# Shaping a minibinder for a PTS EIIB domain

A methionine sits on a helix of the target, a PTS EIIB type-4 domain-containing protein from Enterococcaceae, within reach of the second helix of an 88-residue minibinder. All structures and binding effects described here are predicted by computer, and none is measured.

Target sequence: MPVKLIRVDHRLIHGQVGFTWTKFLQANCILIASDAIMEDPLKMTAMKMATPNGVKLVMKNIEDSTKALNSGVTDKYSLLILCESVEDVYRLTQQVPSLKEVNLGGMKDAANRKQVSKSVHLSQQDIALIKEMDQAGITLTIQMVPDEQAINVNKLI

Starting binder: MIEEVLDEVRSLAKLARYKFLAAMAYNLEYGDDDLKELRIEILDLNKDEKKEVKRIYKKVLGFSDSERKRVFKIILPEVDYVIEDFDD

Modelled complex:
């Protein structure tokens, strides 16, 4: 069972949005790949609370996530991967060659970010990394929920 | 008062305390002031536990951000949760 989706979402697993994607994908496992979350017990608790019943939650920094994905230990799961940022997903895709599709979910406004859709705000660094991933053959789409039409982010930057 | 709330949280059964703490974490991280997420999390508790958890949580929602963080930081080490890993 391969990776079903890689999603970037500032809030990671939150409310019914996280639940909606796990049900749509028939995922039985979520990997949160984040250096920041491993330093944040408050956020780790929130993610555990937001994880649907019957779905396994694994949280790892980027290096350990890469090792797990490349080792094949994840192959028996129907896996949803969540990252907090474009930089994190860039690091992941650079080290795990099989990851060719990235979904961009909610990305909150902050200093030095440009709004590119209703819910997606990107910094200049984010845009540069997105263009680099696109040139490497990685498809990046904006889609907040499964019922929405996916939009290639490069049409908006 | 924070000390009264701490005593009330400590009086909850272990599972109820975990669910209370998880709901607090979600509120602190994302700013939700709605009981919606709490109600989902406590569905498997008995009627008296649901009522007590909701009562205590409403008190916490009335606290300042710093007071809520203090309650969370004091109680978190008293609750044991398992970080899961992939099976071989």
């Amino acid at each position: 069972m391969p990776v079903k989706l890689i999603r970037v979402d500032h809030r990671l697993i939150h409310g019914q949005v996280g639940f909606t994607w796990t049900k749509f994908l028939q995922a039985n496992c979520i990997l949160i790949a984040s250096d920041a979350i491993m330093e944040d017990p408050l956020k780790m608790t929130a993610m555990k609370m937001a994880t649907p019943n019957g779905v396994k939650l694994v949280m790892k920094n980027i290096e350990d996530s890469t090792k797990a994905l490349n080792s094949g230990v994840t192959d028996k799961y129907s896996l949803l991967i969540l990252c907090e940022s474009v930089e994190d997903v860039y690091r992941l895709t650079q080290q795990v060659p099989s990851l060719k599709e990235v979904n961009l979910g909610g990305m909150k406004d902050a200093a030095n970010r440009k709004q590119v859709s209703k819910s997606v705000h990107l910094s200049q660094q984010d845009i540069a990394l997105i263009k680099e991933m696109d040139q490497a053959g990685i498809t990046l789409t904006i889609q907040m929920v499964p019922d929405e039409q996916a939009i290639n982010v490069n049409k908006l930057i | 008062m924070i000390e009264e709330v701490l005593d009330e949280v400590r009086s909850l059964a272990k599972l109820a305390r975990y669910k209370f703490l998880a709901a607090m974490a979600y509120n602190l991280e994302y700013g939700d002031d709605d009981l919606k997420e709490l109600r989902i999390e406590i569905l498997d508790l008995n009627k008296d536990e649901k009522k007590e958890v909701k009562r205590i949580y409403k008190k916490v929602l009335g606290f300042s951000d710093s007071e809520r963080k203090r309650v969370f930081k004091i109680i978190l080490p008293e609750v044991d949760y398992v970080i899961e890993d992939f099976d071989d």

The binder's helix 2 initially lies against target L42, A46 and M49, while its C-terminal tail runs along the target's strands. Each round makes substitutions in the baseline, the best binder so far, and compares the result with it.

## The tail and helix 2

Is Y18W + I83F + D85E preferred over the starting baseline? Yes, it is predicted to bind far better and becomes the baseline. In helix 2, W18 reaches target T45, where the tyrosine had no steady contact. In the tail, F83 adds target T45 and M59 to the isoleucine's contact with M44, while E85 preserves the backbone hydrogen bond to target K56 and salt bridge to K60. Larger rings plausibly cover more nonpolar surface, but the binder also shifts, and no single substitution can take the credit.

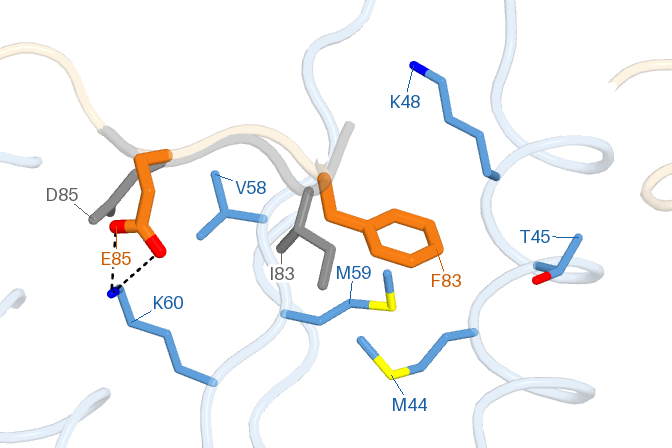
D85E and I83F near target M44, T45, M59 and K60, with old side chains gray, new ones orange and target residues blue. These views use one predicted model apiece and draw its polar contacts as dashes; only those that persist from model to model count as bonds in the text.

What affinity change is expected for A13S? A large decrease, so the baseline stays. This loop alanine has no steady target contact, yet the serine variant cannot be placed reliably on the target. The contacts offer no explanation.

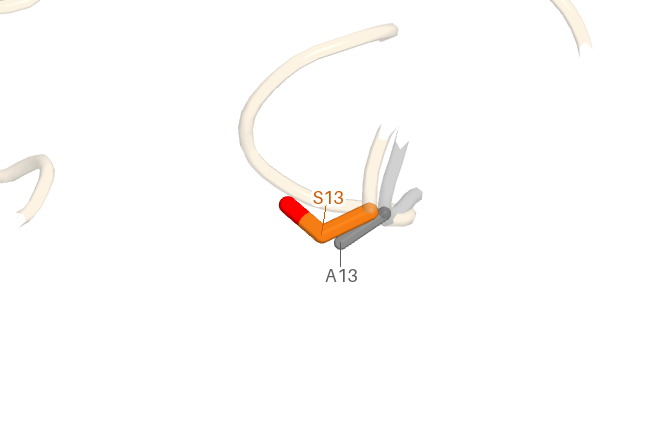
A13S laid onto the earlier pose, with no target residue close enough to draw.

Does E29R + E85Y + F86H strengthen the binder's hold? No, predicted binding is much weaker, and the variant is dropped with no dependable pose. It reverses a helix 2 charge beside target K43, removes the tail's acidic partner for target K60, and puts polar histidine in the largely hydrophobic pocket around target L31, V58 and V73. Any of these could contribute.

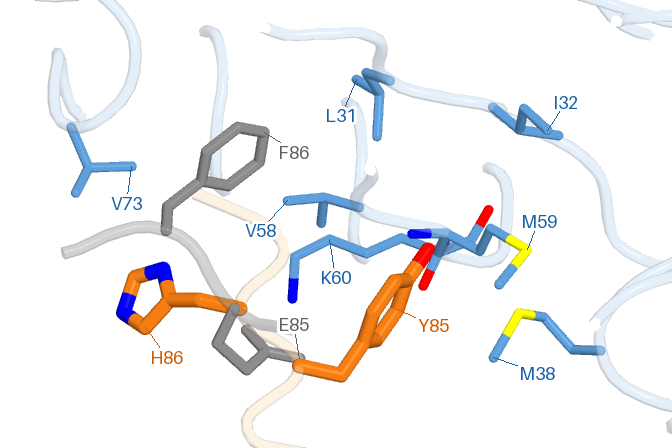
F86H and E85Y laid onto the earlier pose near target L31, V58, K60 and V73.

Is A22G + Y81F + F83H a stronger binder, a weaker one or unchanged? Far weaker in the model, so it is set aside. In a shifted pose, F81 gains packing against target K48, but G22 only grazes target M49 and H83 only grazes M44 and M59. Lost nonpolar packing is a likely cost, and glycine may also loosen helix 2.

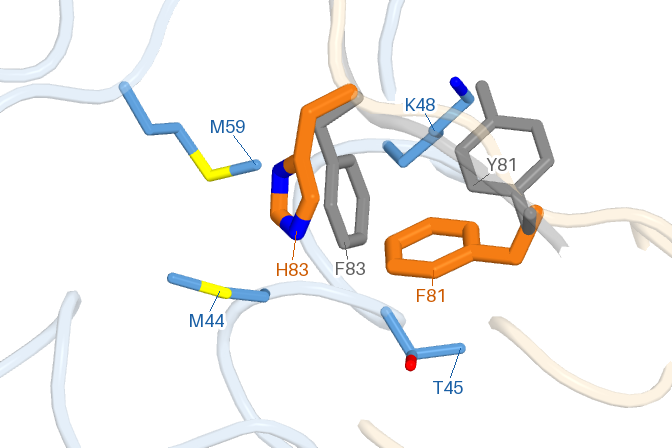
F83H and Y81F near target M44, T45, K48 and M59.

Does E85Q leave binding intact? Yes, predicted binding improves, and this becomes the baseline. The glutamine keeps the tail's backbone bond to target K56 and replaces the K60 salt bridge with a hydrogen bond. Binder I42 also gains contact with target M49. A neutral amide evidently suffices here, though the contacts do not settle why it does better.

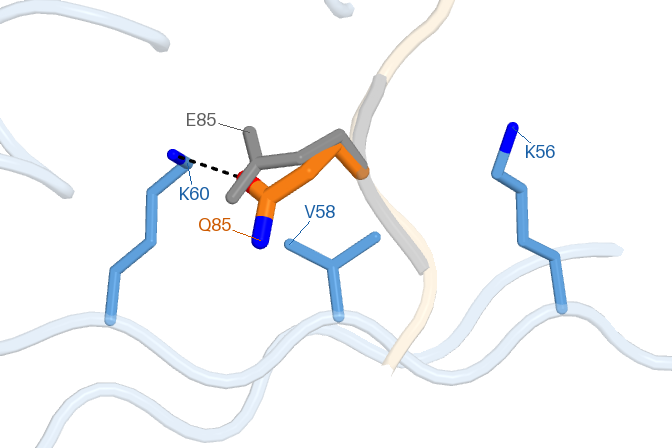
E85Q near target K56, V58 and K60.

## The helical face and nearby loops

What does L43Q + I75A + V82E do to the strength of the complex? It greatly weakens the predicted complex, leaving no trustworthy pose, and is discarded. Loop residue L43 only brushes target M49, while I75 in helix 5 and V82 in the tail have no steady target contacts. Removing these hydrophobic side chains may disturb the binder's own packing.

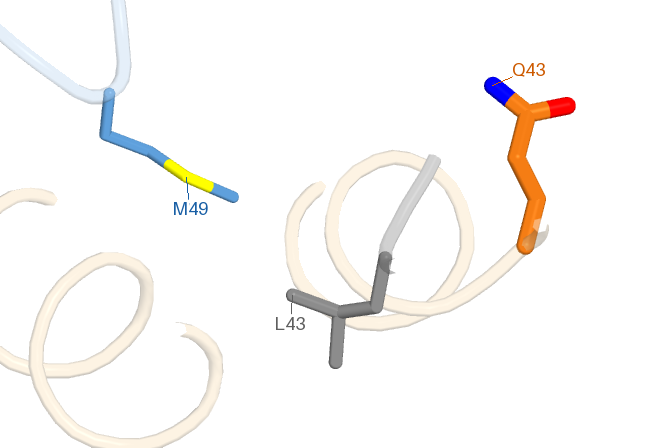
L43Q laid onto the earlier pose near target M49.

Is Y26M preferred over the baseline? No, the baseline is predicted to bind far better and remains. The helix 2 tyrosine rests on target M49 and A50, whereas methionine meets M47. The binder shifts, gaining other contacts with M49 but pulling its A25 and L28 off target L42. This exchange alone does not explain so large a drop.

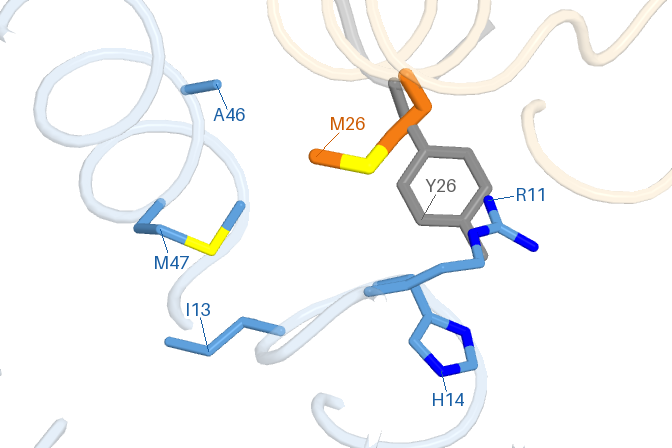
Y26M near target R11, H14, A46 and M47, with the old binder laid onto the new pose.

How is affinity expected to change with D65R + F83I + F86Y? It falls sharply, no reliable pose emerges, and the baseline stands. D65 in helix 5 has no steady target contact. F83I removes the ring covering target M44, T45 and M59, and F86Y adds a hydroxyl that may suit the hydrophobic pocket poorly. Their effects cannot be separated.

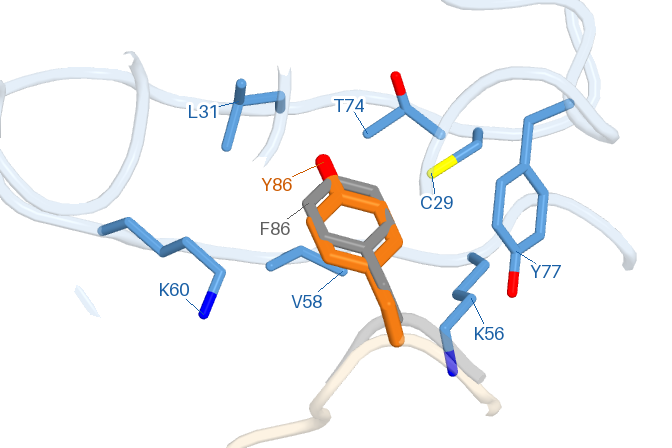
F86Y near target C29, L31, V58, T74 and Y77.

Does A25Y tighten the binder's grip? No, predicted binding stays roughly level, and the tyrosine is not kept. In helix 2, the alanine touches target L42, T45 and A46, while the ring touches L42, K43 and A46. As the pose shifts, binder K19 gains hydrogen bonds to the target backbone, but binder Y26 and L28 lose packing. Gains and losses may cancel.

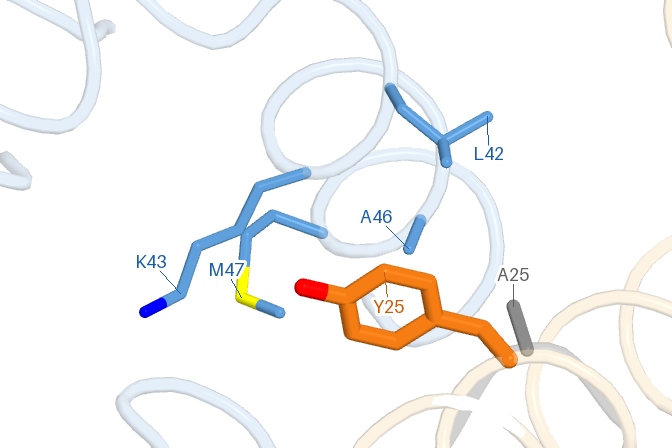
A25Y near target L42, K43 and A46, with the old binder laid onto the new pose.

Where does A25Q + L76F + F86Y belong: stronger, weaker or unchanged? It is predicted to be much weaker and is rejected, again without a credible pose. Polar glutamine replaces an alanine facing target L42 and A46, and helix 5 gains bulk where it skims target P41. Both variants containing F86Y fare badly, which casts suspicion on the hydroxyl without isolating it.

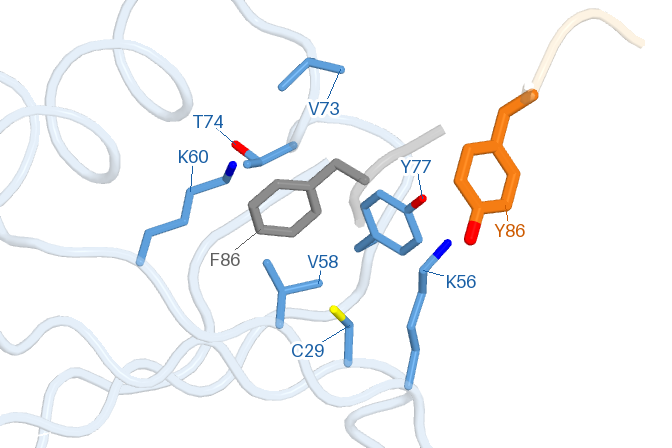
F86Y laid onto the earlier pose near target C29, V58, V73 and Y77.

## Helices 2 and 3

Is binding preserved with R39M? Yes, it is essentially untouched in the prediction, and the baseline keeps its arginine. Both side chains reach from helix 3 to target M49, suggesting that this contact uses their nonpolar stems and does not need a charge.

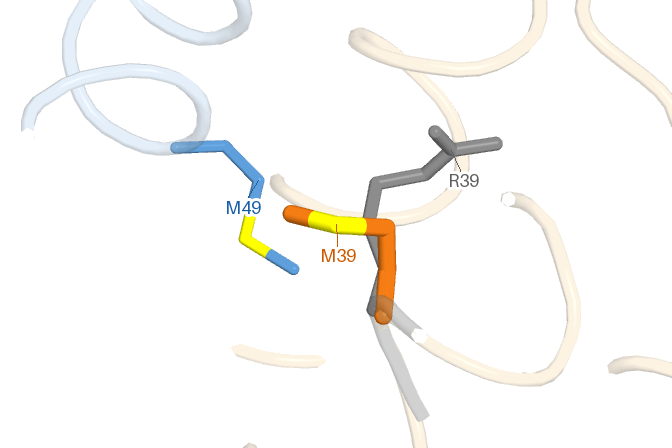
R39M beside target M49.

What does Y26Q + E41L + Y81V do to the complex? It is predicted to strengthen it, giving a new baseline. Q26 leaves target M49 and A50 to hydrogen-bond with R11. In helix 3, L41 settles against target G15 and A50, where glutamate had no steady contact, and V81 in the tail touches target T45 as well as K48. The binder shifts, bringing its W18 onto target M49 and lifting its A25 away. Pairing an amide with arginine and a leucine with nonpolar surface makes chemical sense, but the credit belongs to the set.

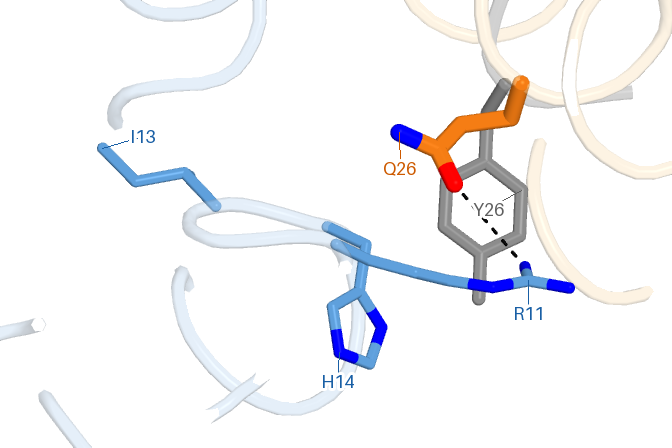
Y26Q near target R11, I13 and H14, with the old binder laid onto the new pose.

Would E37R be favored over the baseline? No, its predicted binding is far worse, and glutamate stays. From helix 3, E37 lies against target H14 and hydrogen-bonds to the G15 backbone. Arginine loses both contacts and brings positive charge close to target R11, probably causing repulsion. Binder K19 also loses its bonds to the target backbone.

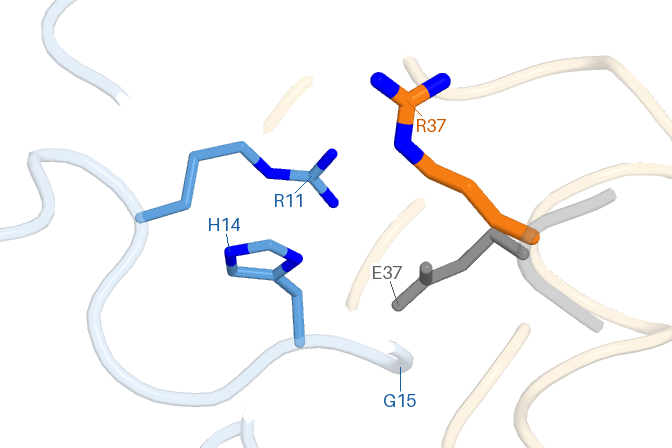
E37R near target R11, H14 and G15.

What affinity change is expected for A25Y on this baseline? An increase, and the substitution is carried forward. The alanine now scarcely reaches target A46, whereas tyrosine covers L42, K43 and A46, and binder F72 gains contact with target L42. The ring seems to fill a gap opened by the shifted pose, whereas earlier it replaced contacts that alanine already made.

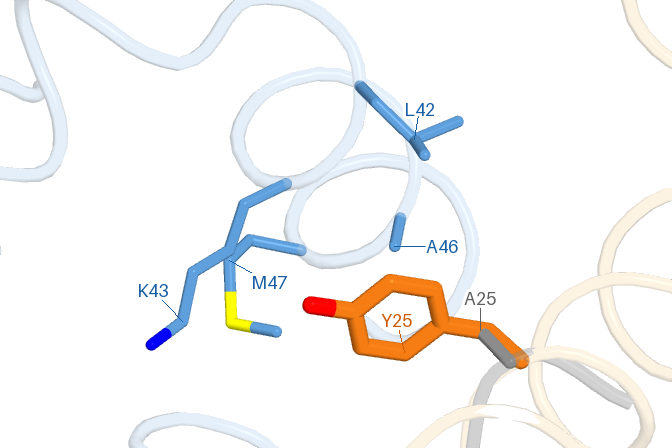
A25Y near target L42, K43, A46 and M47.

Does W18I strengthen the hold on the target? No, modelled binding stays about where it was, so tryptophan remains. The isoleucine in helix 2 keeps contact with target M49 but gives up K48, and several other contacts change. A smaller hydrophobic side chain appears sufficient in this pose.

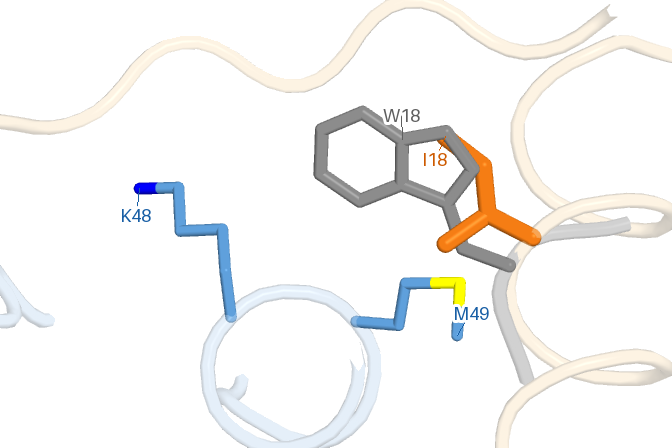
W18I near target K48 and M49.

Is I40Q stronger, weaker or unchanged? Effectively unchanged in the prediction, and it is not adopted. Both side chains lie against target G15 from helix 3, suggesting that this contact tolerates polarity.

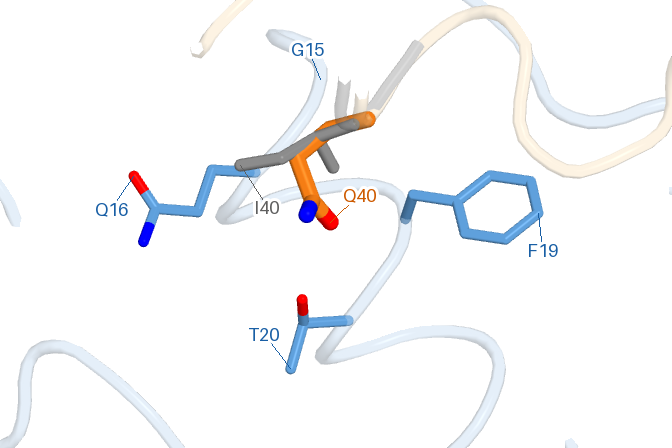
I40Q near target G15, Q16, F19 and T20.

## What the target favors

The best design carries Y18W + A25Y + Y26Q + E41L + Y81V + I83F + E85Q. It is predicted to bind far better than the starting binder, with a confidently modelled interface.

Final binder: MIEEVLDEVRSLAKLARWKFLAAMYQNLEYGDDDLKELRILILDLNKDEKKEVKRIYKKVLGFSDSERKRVFKIILPEVDVVFEQFDD

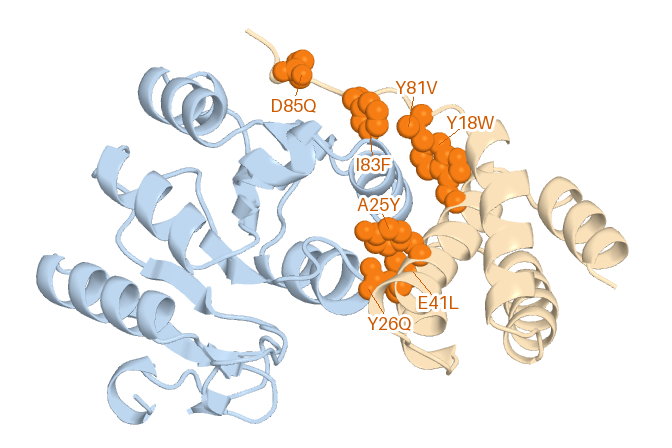
The final complex, with the target pale blue, the binder pale orange and side chains that differ from the start as orange spheres.

The predictions favor nonpolar cover for the target's helical patch. Binder W18, L21, A22, L76 and V79 surround target M49, with isoleucine also acceptable at 18. Leucine at binder position 41 meets target G15 and A50, and tyrosine at 25 helps when the pose leaves a gap over target L42 and A46.

In the tail, they favor F83 over target M44 and M59, F86 in the pocket around target L31, V58 and V73, and neutral Q85 beside target K60. The evidence for the phenylalanines comes from their contacts and from combined substitutions. Around target R11 and H14, the preferred design presents polar or acidic partners: Q26, D32 and E37. Binder positions 39 and 40 appear more forgiving.

The predictions argue against arginine at binder position 37, methionine at 26 and serine at 13. Less certainly, they discourage polar rings at 83 or 86, glycine at 22, and stripping hydrophobic side chains that may support the binder's fold.